Client: Which surface of the target does this binder cover? The target is an RHS repeat domain-containing protein from Pasteurellaceae, and the binder is an antibody Fv.

Target: MAAVIDPQGNKTAYQYRADGLLTVKTNAQGHRFQYHYDPAGRLVGLTNENHAAYRFVYDESDRVIWEKGFDDKLTQYEYDENGQLSKQTEYGISETISPPQPSIRETA

Starting design: VH: QVQLQESGGGLVQPRGSLKLSCAASGFTLSSYHMNWVRQAPGKGLEWVARIRLKNKNYATYYADSVRDRFTISRDDSQSMLYLQMNNLKTEDTGIYYCVRGYHNDATGYWGQGTTLTVSS VL: DIQLTQSPSSLAVSAGEKVTMNCKSSQNLVNDFFNLVSLAWYRQKPGQSPKLLIYWASNRASGVPDRFTGSGSGTDFTLTISSVQAEDLAVYYCKQSYYLITFGGGTKLEIK

Backbone model:
Amino acid sequence: MAAVIDPQGNKTAYQYRADGLLTVKTNAQGHRFQYHYDPAGRLVGLTNENHAAYRFVYDESDRVIWEKGFDDKLTQYEYDENGQLSKQTEYGISETISPPQPSIRETA
Amino acid sequence: QVQLQESGGGLVQPRGSLKLSCAASGFTLSSYHMNWVRQAPGKGLEWVARIRLKNKNYATYYADSVRDRFTISRDDSQSMLYLQMNNLKTEDTGIYYCVRGYHNDATGYWGQGTTLTVSS
Amino acid sequence: DIQLTQSPSSLAVSAGEKVTMNCKSSQNLVNDFFNLVSLAWYRQKPGQSPKLLIYWASNRASGVPDRFTGSGSGTDFTLTISSVQAEDLAVYYCKQSYYLITFGGGTKLEIK
């Protein structure tokens, strides 16, 4: 287990897999944030301190194609043949074009 | 039109070498992981190798049956995928397919295949 | 290493009959976090490249007739053809993509 102490003395603790991927972050109040991965090491889920889940689904080229937030809002992403985001569908919301960028590897 | 065209197959003696090529058109090759899949005569499909795209450092993966003998590579500027095959064995005989993975409900794309025969 | 075992290896039926074929995985293919199953079915007609029929265990690919139904979860999967037609003469393969790629050994369907 590794930890970081900020200038106010607040301790954040980190737990890692043997391969270096972050699995649990515990803040100074003891709230745990959990990180879940598939066999390829891609981030597929987050569990917050209230046990709500954030979820990602990838295509075979590691682009996010589905995302489900802590509030259970579901978003679908579609890409053109150049790999550019071409359609974003939030169920009940207008389309937008914005590439998703889920990156969470934190330094201990 | 997404198209994959394999070439370079032929007759090779055991322990020989051969390089297969796959020309890609109708899509940006650099945006996709790519695979080779083979099929021995009268047999099932066997995944051979994968190469990831640039933002994954072109990481490569191999079936145990070909590890250390085969090398997958890509030239994204020329839209080409390659398979260098060394120390060939008779069990490597078959049709070799260039395969692109799925994207947004798209069907997986397969080339027409190129035939390798390893025979003395 | 994930292994897929298909059964039966071959079968023959009359046109219009129902066909069921199975694929069993050595490992669970469900990602518990989004309930998706990394299992697909392909049809390979004689002399042709394989064609995708079913992805995520039960979703038909575009243009695939509704007589093709995929089902199952975890380690046990089924492809059903509700009313076989002459054009369904082919070998059928399951494929996992949970980690890398593995194909099953295939099920050959013949039409009497």
């Amino acid at each position: 287990m590794a930890a970081v102490i900020d200038p106010q003395g607040n301790k954040t603790a980190y737990q890692y897999r043997a391969d270096g991927l972050l699995t649990v972050k515990t803040n100074a109040q003891g709230h745990r944030f959990q990180y879940h991965y598939d066999p390829a090491g891609r981030l597929v889920g987050l569990t917050n301190e209230n046990h709500a889940a954030y979820r990602f689904v990838y295509d075979e080229s590691d682009r996010v194609i589905w995302e489900k937030g802590f509030d259970d809002k579901l978003t679908q992403y579609e890409y053109d043949e150049n790999g550019q985001l071409s359609k974003q569908t939030e169920y009940g919301i207008s389309e937008t074009i914005s590439p998703p960028q889920p990156s969470i590897r934190e330094t201990a | 039109q997404v198209q994959l065209q394999e070439s370079g197959g032929g007759l090779v003696q055991p322990r020989g070498s051969l390089k297969l090529s796959c020309a890609a058109s109708g899509f940006t090759l650099s945006s996709y992981h790519m695979n080779w899949v083979r099929q021995a005569p009268g047999k099932g499909l066997e995944w051979v190798a994968r190469i990831r795209l640039k933002n994954k450092n072109y990481a490569t993966y191999y079936a145990d049956s070909v590890r250390d003998r085969f090398t997958i590579s890509r030239d994204d500027s020329q839209s080409m995928l390659y398979l260098q095959m060394n120390n060939l064995k008779t069990e490597d005989t078959g049709i070799y397919y260039c395969v692109r993975g799925y994207h947004n409900d798209a069907t997986g794309y397969w080339g027409q295949g190129t035939t390798l025969t390893v025979s003395s | 290493d994930i292994q897929l075992t298909q059964s039966p290896s071959s079968l023959a039926v009359s046109a219009g009959e129902k066909v069921t074929m199975n694929c069993k995985s050595s490992q669970n293919l469900v990602n518990d976090f989004f309930n998706l199953v990394s299992l697909a079915w392909y049809r390979q007609k004689p002399g042709q490249s394989p064609k995708l029929l079913i992805y995520w265990a039960s979703n038909r690919a575009s243009g695939v007739p509704d007589r093709f139904t995929g089902s199952g979860s975890g380690t046990d999967f089924t492809l059903t053809i509700s009313s076989v037609q002459a054009e369904d003469l082919a070998v059928y393969y399951c494929k996992q993509s949970y980690y890398l790629i593995t194909f099953g050994g295939g099920t050959k369907l013949e039409i009497k």

Consultant: It covers several strands and their connecting loops. The heavy chain mainly meets two acidic loops, Asp59 to Arg63 and Asp80 to Gly83, while the light chain lies over Pro39, Val44, Val57 and Ile65. Every structure and binding outcome here is predicted, not measured.

Numbering is sequential along each chain, with no antibody scheme. Numbered residues belong to the target unless labelled heavy-chain or light-chain.

Client: What happens with heavy-chain G101R plus light-chain F33L and F34L?

Consultant: The glycine grazes Glu60. Light-chain Phe33 rests on His36, Gly45, Ala53 and Arg55, and light-chain Phe34 on Val44, Arg55 and Val57. By the model, this mutant is far less likely to bind than the start. No reliable pose emerges, so crowding by the arginine is only a guess.

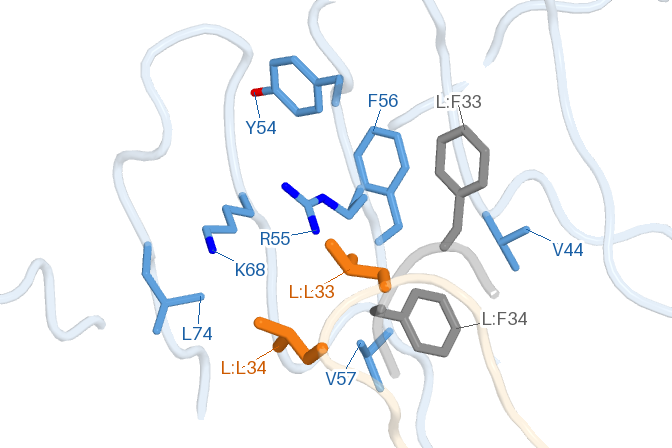
Light-chain F33L and F34L overlaid on the starting pose near Val44, Arg55 and Val57, with old side chains gray, new ones orange and target residues blue. These views use one predicted model apiece and draw its polar contacts as dashes; the discussion ignores those that don't recur across predictions.

Client: How about heavy-chain S31K and L53I with light-chain Y99T?

Consultant: The serine hydrogen-bonds with Arg63 and Asn82, the leucine brushes Ser61, and the tyrosine lies against Pro39. The predicted chance of binding is about unchanged. Lysine keeps the backbone bond to Arg63 and reaches Gly83, isoleucine makes no lasting contact, and threonine still covers Pro39. The preserved contacts may be enough.

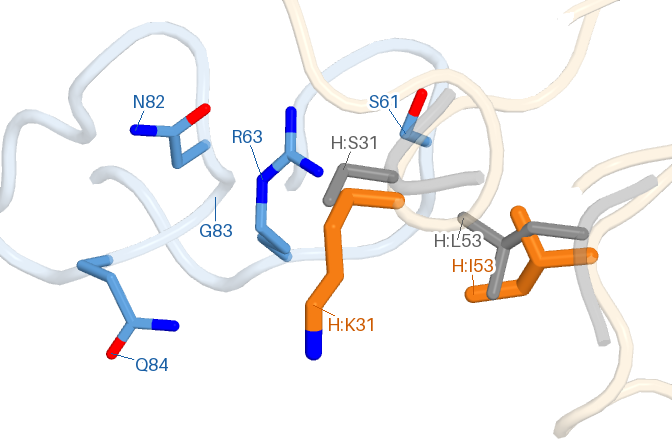
Heavy-chain S31K and L53I beside Ser61, Arg63 and Gly83.

Client: And heavy-chain Y32L with G101Y?

Consultant: The original tyrosine hydrogen-bonds to Glu81 and the Asp80 backbone, and the glycine sits by Glu60. The model rates this pair less likely to bind. It gives no trustworthy pose, but both mutants that enlarge heavy-chain Gly101 fare poorly, suggesting limited room there.

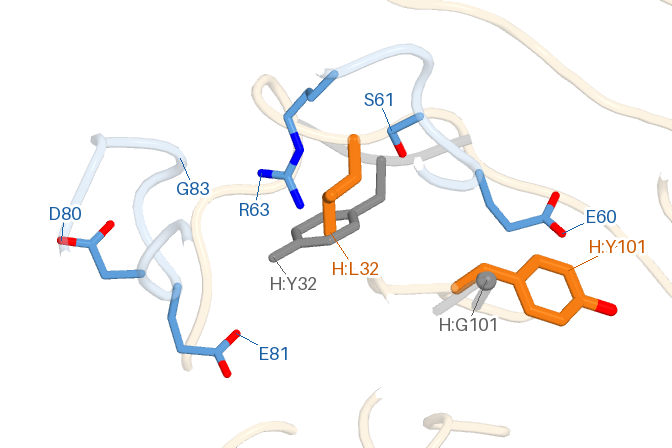
Heavy-chain Y32L and G101Y near Glu60, Asp80 and Glu81.

Client: What if heavy-chain Y32L comes with heavy-chain L53N and light-chain F34Y?

Consultant: The outgoing residues meet Asp80 and Glu81, the edge of Ser61, and the Val44 patch, respectively. Binding is modelled as about equally likely. Leucine gives up the tyrosine's hydrogen bonds, and heavy-chain Ser31 loses its own. However, asparagine bonds to the Ser61 backbone and light-chain Ser97 to Glu60, which may compensate. The new tyrosine still covers Val44 and Val57.

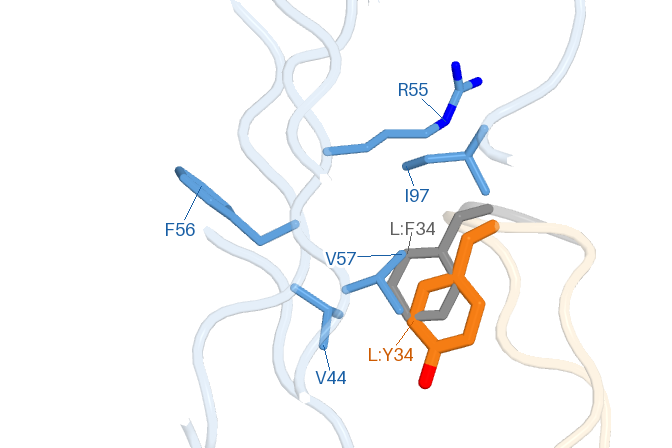
Light-chain F34Y with Val44, Arg55 and Val57.

Client: What do heavy-chain S31D and Y109I do?

Consultant: The serine bonds with Arg63 and Asn82, while the tyrosine hardly reaches Glu81. This mutant is far less likely to bind, by the model, and has no dependable pose. Extra negative charge may suit these acidic loops badly, though neither replacement is tested alone.

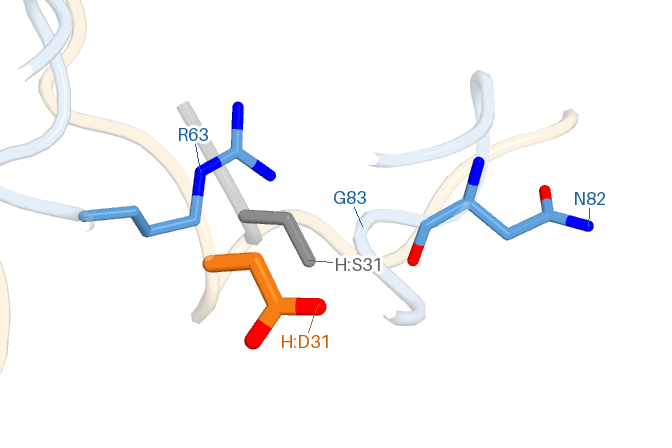
Heavy-chain S31D beside Arg63, Asn82 and Gly83.

Client: And heavy-chain F27G with S31W?

Consultant: The phenylalanine leans on Glu81, and the serine links Arg63 and Asn82. Binding becomes less likely in the prediction. With the pose uncertain, contacts cannot tell whether the lost ring or the added bulk matters.

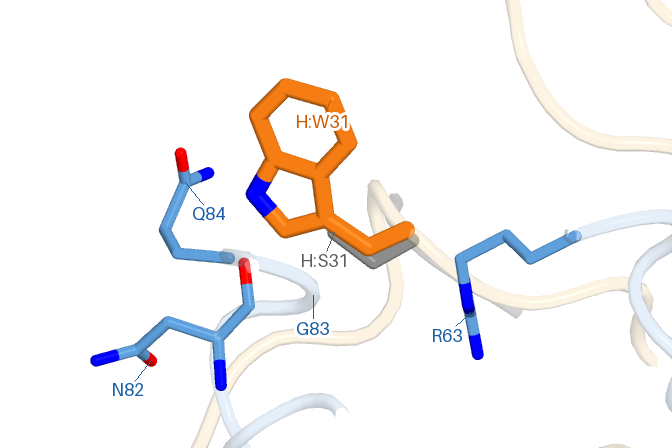
Heavy-chain S31W near Arg63, Asn82 and Gln84.

Client: What about light-chain F34N, L36I and Y98R?

Consultant: The phenylalanine spans Val44, Arg55 and Val57, the leucine touches Val57, and the tyrosine meets Pro39. The modelled likelihood of binding holds level, so the start remains the running best. Asparagine bonds to the Phe56 backbone and, like isoleucine, touches Val57, while arginine lies on Pro39. These contacts apparently can be made without aromatic rings.

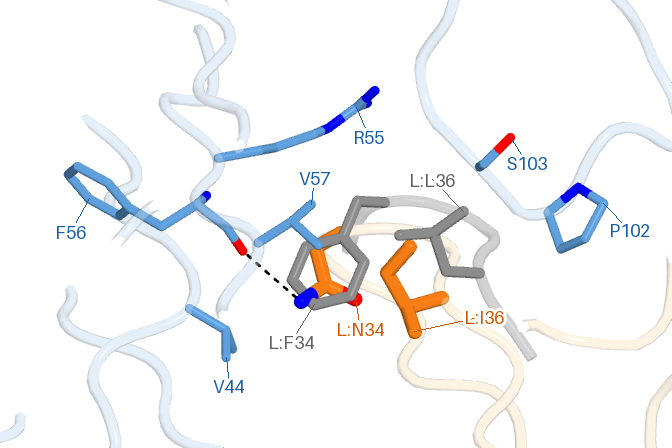
Light-chain F34N and L36I with Val44, Phe56 and Val57.

Client: How do heavy-chain S31A, H33V and L53R fare?

Consultant: The serine bonds with Arg63 and Asn82, the histidine touches and bonds with Ser61 and Asp62, and the leucine skims Ser61. The model finds this mutant far more likely to bind, and it becomes the running best.

Alanine and valine keep the backbone bonds to Arg63 and Ser61, and valine fits against Glu60 and Ser61. Arginine lies along Ser61 and bonds to its backbone, despite the like charge of Arg63 nearby. Heavy-chain Arg52 also gains a bond to the Ala40 backbone. Compact side chains beside a long, positive donor plausibly suit this acidic loop, but no single replacement can take the credit.

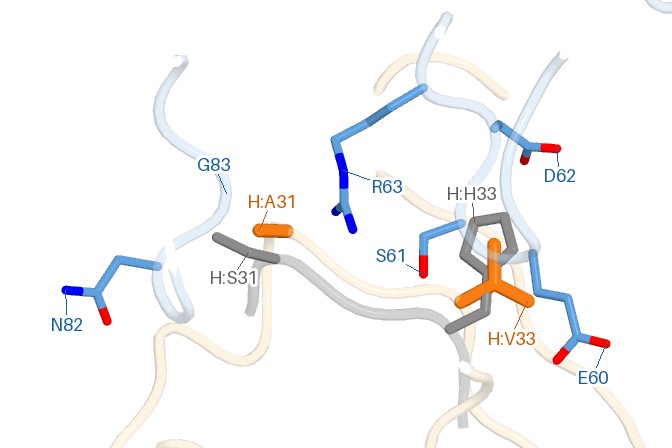
Heavy-chain H33V and S31A near Glu60, Ser61, Asp62 and Arg63.

Client: On that background, what about heavy-chain K56R and light-chain Y99D?

Consultant: The lysine only grazes Asp62, and the tyrosine rests on Pro39. By the model, the pair is more likely to bind, so both are carried forward in the running best. Arginine settles against Arg42, aspartate keeps the Pro39 contact, and heavy-chain Arg52 now presses on Ala40, although heavy-chain Val2 leaves Glu81. A closer fit to the Ala40 loop may explain the gain.

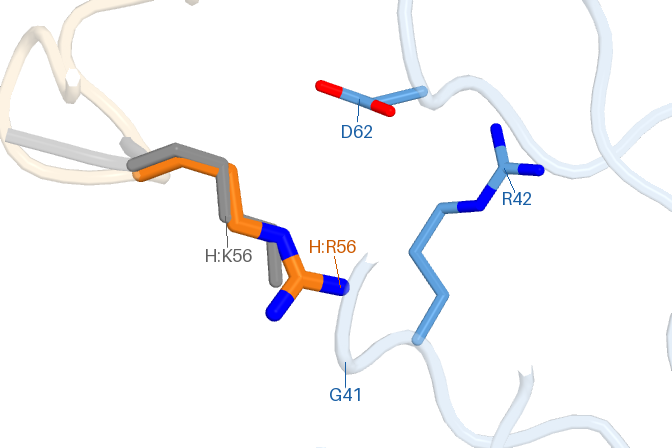
Heavy-chain K56R with Gly41, Arg42 and Asp62.

Client: What follows from heavy-chain F27Y with light-chain W56Y and Y98R?

Consultant: The old rings sit on Glu81, Ile65 and Pro39, respectively. The mutant is predicted to be less likely to bind than the running best. Both new tyrosines keep those contacts, but arginine leaves Pro39, and light-chain Phe33 and Phe34 lose His36 and Phe56. The light chain may be seated more loosely. Since that same arginine is tolerated earlier, context seems to matter.

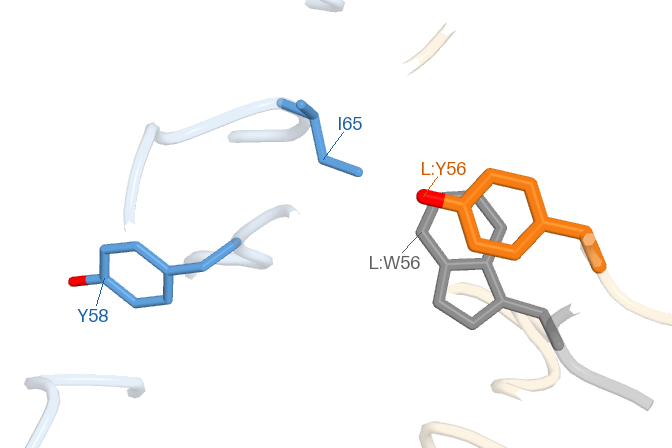
Light-chain W56Y beside Tyr58 and Ile65.

Client: And heavy-chain A31V with R52Q?

Consultant: The alanine's backbone bonds to Arg63. The arginine forms a salt bridge with Asp62 and bonds to the Ala40 backbone. Computed binding is far less likely. Valine touches Gly83 without the Arg63 bond, and glutamine scarcely reaches Asp62. A shorter, neutral side chain cannot replace the salt bridge, which probably contributes.

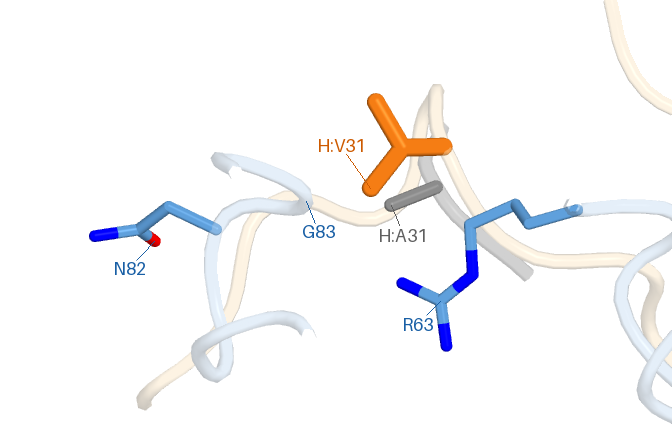
Heavy-chain A31V near Arg63, Asn82 and Gly83.

Client: What about heavy-chain Y32I and light-chain Y98P?

Consultant: The first tyrosine lies on Glu81 and bonds to its backbone, and the second covers Pro39. The model makes this mutant far less likely to bind. Both new residues make only glancing contact, and heavy-chain Ala31 loses its Arg63 bond. Leucine at heavy-chain position 32 is tolerated in one earlier mutant, so the cost may come from branching near the backbone, proline's rigidity, or weakening both sites together.

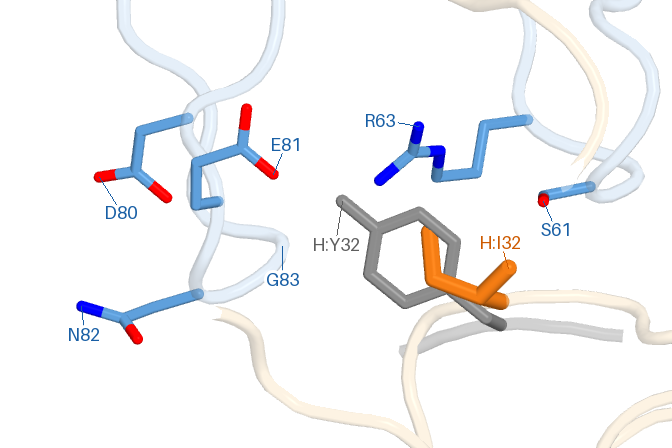
Heavy-chain Y32I among Ser61, Arg63 and Glu81.

Client: How about heavy-chain Y102L and H103S with light-chain F33G?

Consultant: The tyrosine holds Glu60, partly through its backbone, the histidine touches Asp59, and the phenylalanine meets His36. Binding is about as likely as before, by the model, and the running best stands. Leucine keeps hold of Glu60 and adds a bond between backbones, while serine and glycine make little contact. New bonds from heavy-chain Tyr32 and Asn104 to the Asp80 and Tyr77 backbones may offset those losses.

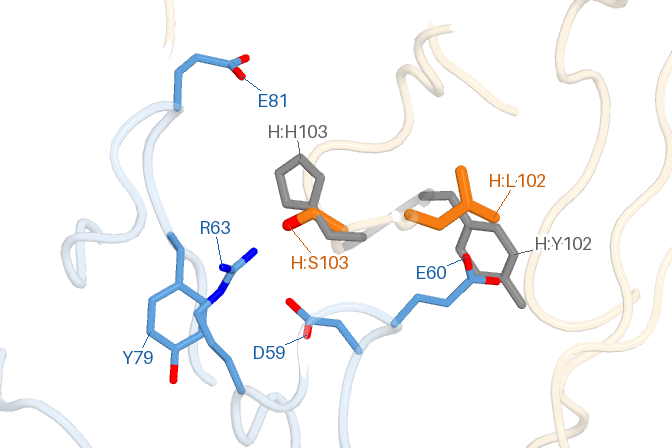
Heavy-chain Y102L and H103S beside Asp59, Glu60 and Arg63.

Client: What do heavy-chain R53Y and light-chain Y98W give?

Consultant: The arginine lies along Ser61 and bonds to its backbone, and the tyrosine sits on Pro39. The predicted likelihood of binding falls sharply. The new tyrosine keeps only the hydrogen bond, tryptophan spreads over Asp38 and Pro39, and heavy-chain Arg52 loses Ala40. The bulky rings may disturb the fit to that loop.

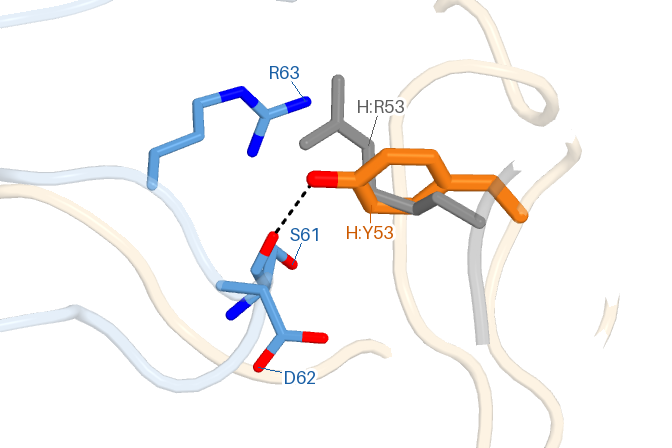
Heavy-chain R53Y with Ser61, Asp62 and Arg63.

Client: And heavy-chain R52Y with D105T?

Consultant: The arginine links Ala40 and Asp62, whereas the aspartate has no stable target contact. This mutant comes out far less likely to bind in the model. Tyrosine rests on Asp62, and threonine brushes Tyr79. Heavy-chain Arg56 takes over the salt bridge and the Ala40 bond, which suggests that it matters where the arginine comes from.

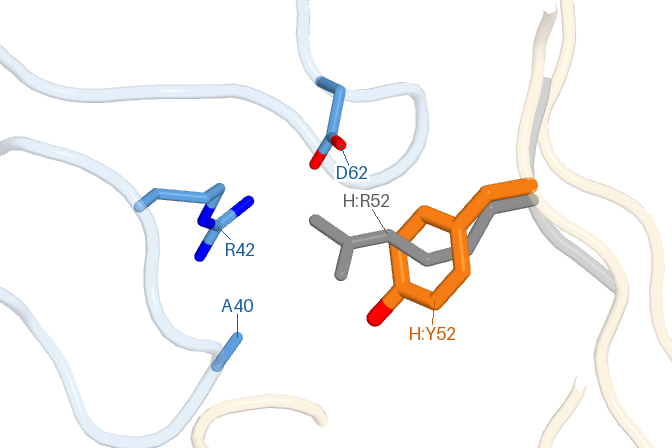
Heavy-chain R52Y near Ala40, Arg42 and Asp62.

Client: What about heavy-chain Y102E and light-chain S97D?

Consultant: Both old residues hydrogen-bond to Glu60, the tyrosine through its backbone. The prediction is a mutant less likely to bind. Glutamate preserves the backbone bonding, but aspartate loses the serine's bond, and both put negative charge beside Glu60. Repulsion is the likely cause.

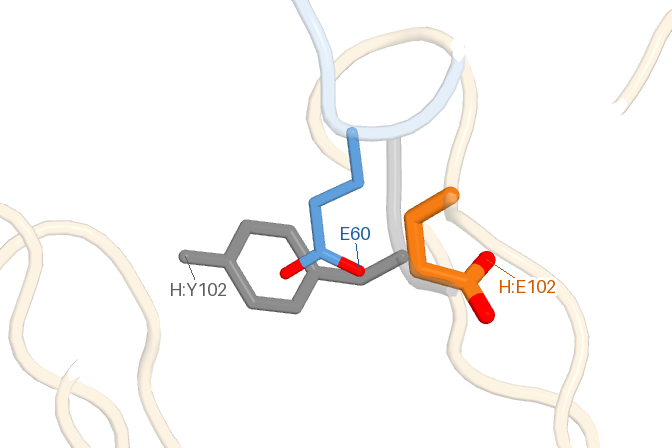
Heavy-chain Y102E beside Glu60.

Client: How do heavy-chain Y32W and R56N fare?

Consultant: The tyrosine holds Glu81, and the arginine lies against Arg42. By the model, binding is far less likely. Tryptophan keeps the Glu81 contacts and adds Arg63, but asparagine leaves Arg42, and heavy-chain Arg52 loses Ala40. Release of that loop seems the likelier cause, though tryptophan's bulk may contribute.

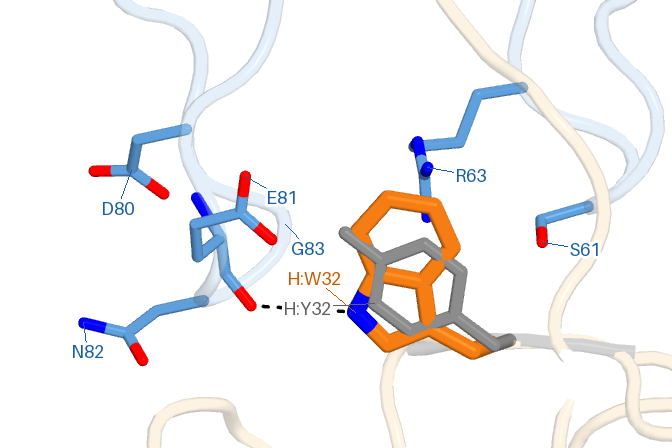
Heavy-chain Y32W near Arg63, Asp80 and Glu81.

Client: Which design is best overall?

Consultant: The one carrying heavy-chain S31A, H33V, L53R and K56R with light-chain Y99D. The model rates it far more likely to bind than the start and is confident in its interface.

Final design: VH: QVQLQESGGGLVQPRGSLKLSCAASGFTLSAYVMNWVRQAPGKGLEWVARIRRKNRNYATYYADSVRDRFTISRDDSQSMLYLQMNNLKTEDTGIYYCVRGYHNDATGYWGQGTTLTVSS VL: DIQLTQSPSSLAVSAGEKVTMNCKSSQNLVNDFFNLVSLAWYRQKPGQSPKLLIYWASNRASGVPDRFTGSGSGTDFTLTISSVQAEDLAVYYCKQSYDLITFGGGTKLEIK

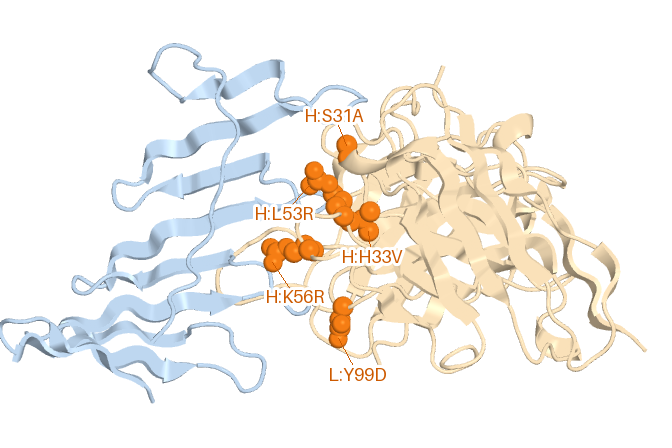
The whole final complex, with the target pale blue, the binder pale orange and side chains that differ from the start as orange spheres.

Client: So what does this target want from a binder?

Consultant: The predictions favor positive charges and hydrogen-bond donors around its acidic loops. Heavy-chain Arg52 pairs with Asp62, heavy-chain Arg100 with Glu81, and light-chain Lys95 and Ser97 with Glu60. Heavy-chain Arg53 and Arg56 extend the contact over Ser61 and Arg42. The model also favors compact heavy-chain Ala31 and Val33, which bond through their backbones, flanking heavy-chain Tyr32 on Glu81.

Light-chain positions 34, 36 and 99 appear to accept varied side chains that keep Val57 and Pro39 covered, and heavy-chain position 102 tolerates leucine as well as tyrosine.

The predictions disfavor replacing the arginines at heavy-chain positions 52, 53 and 56, enlarging heavy-chain Gly101, and adding acids beside Glu60 or at heavy-chain position 31. Because every mutant combines replacements, these preferences for single positions remain inferences.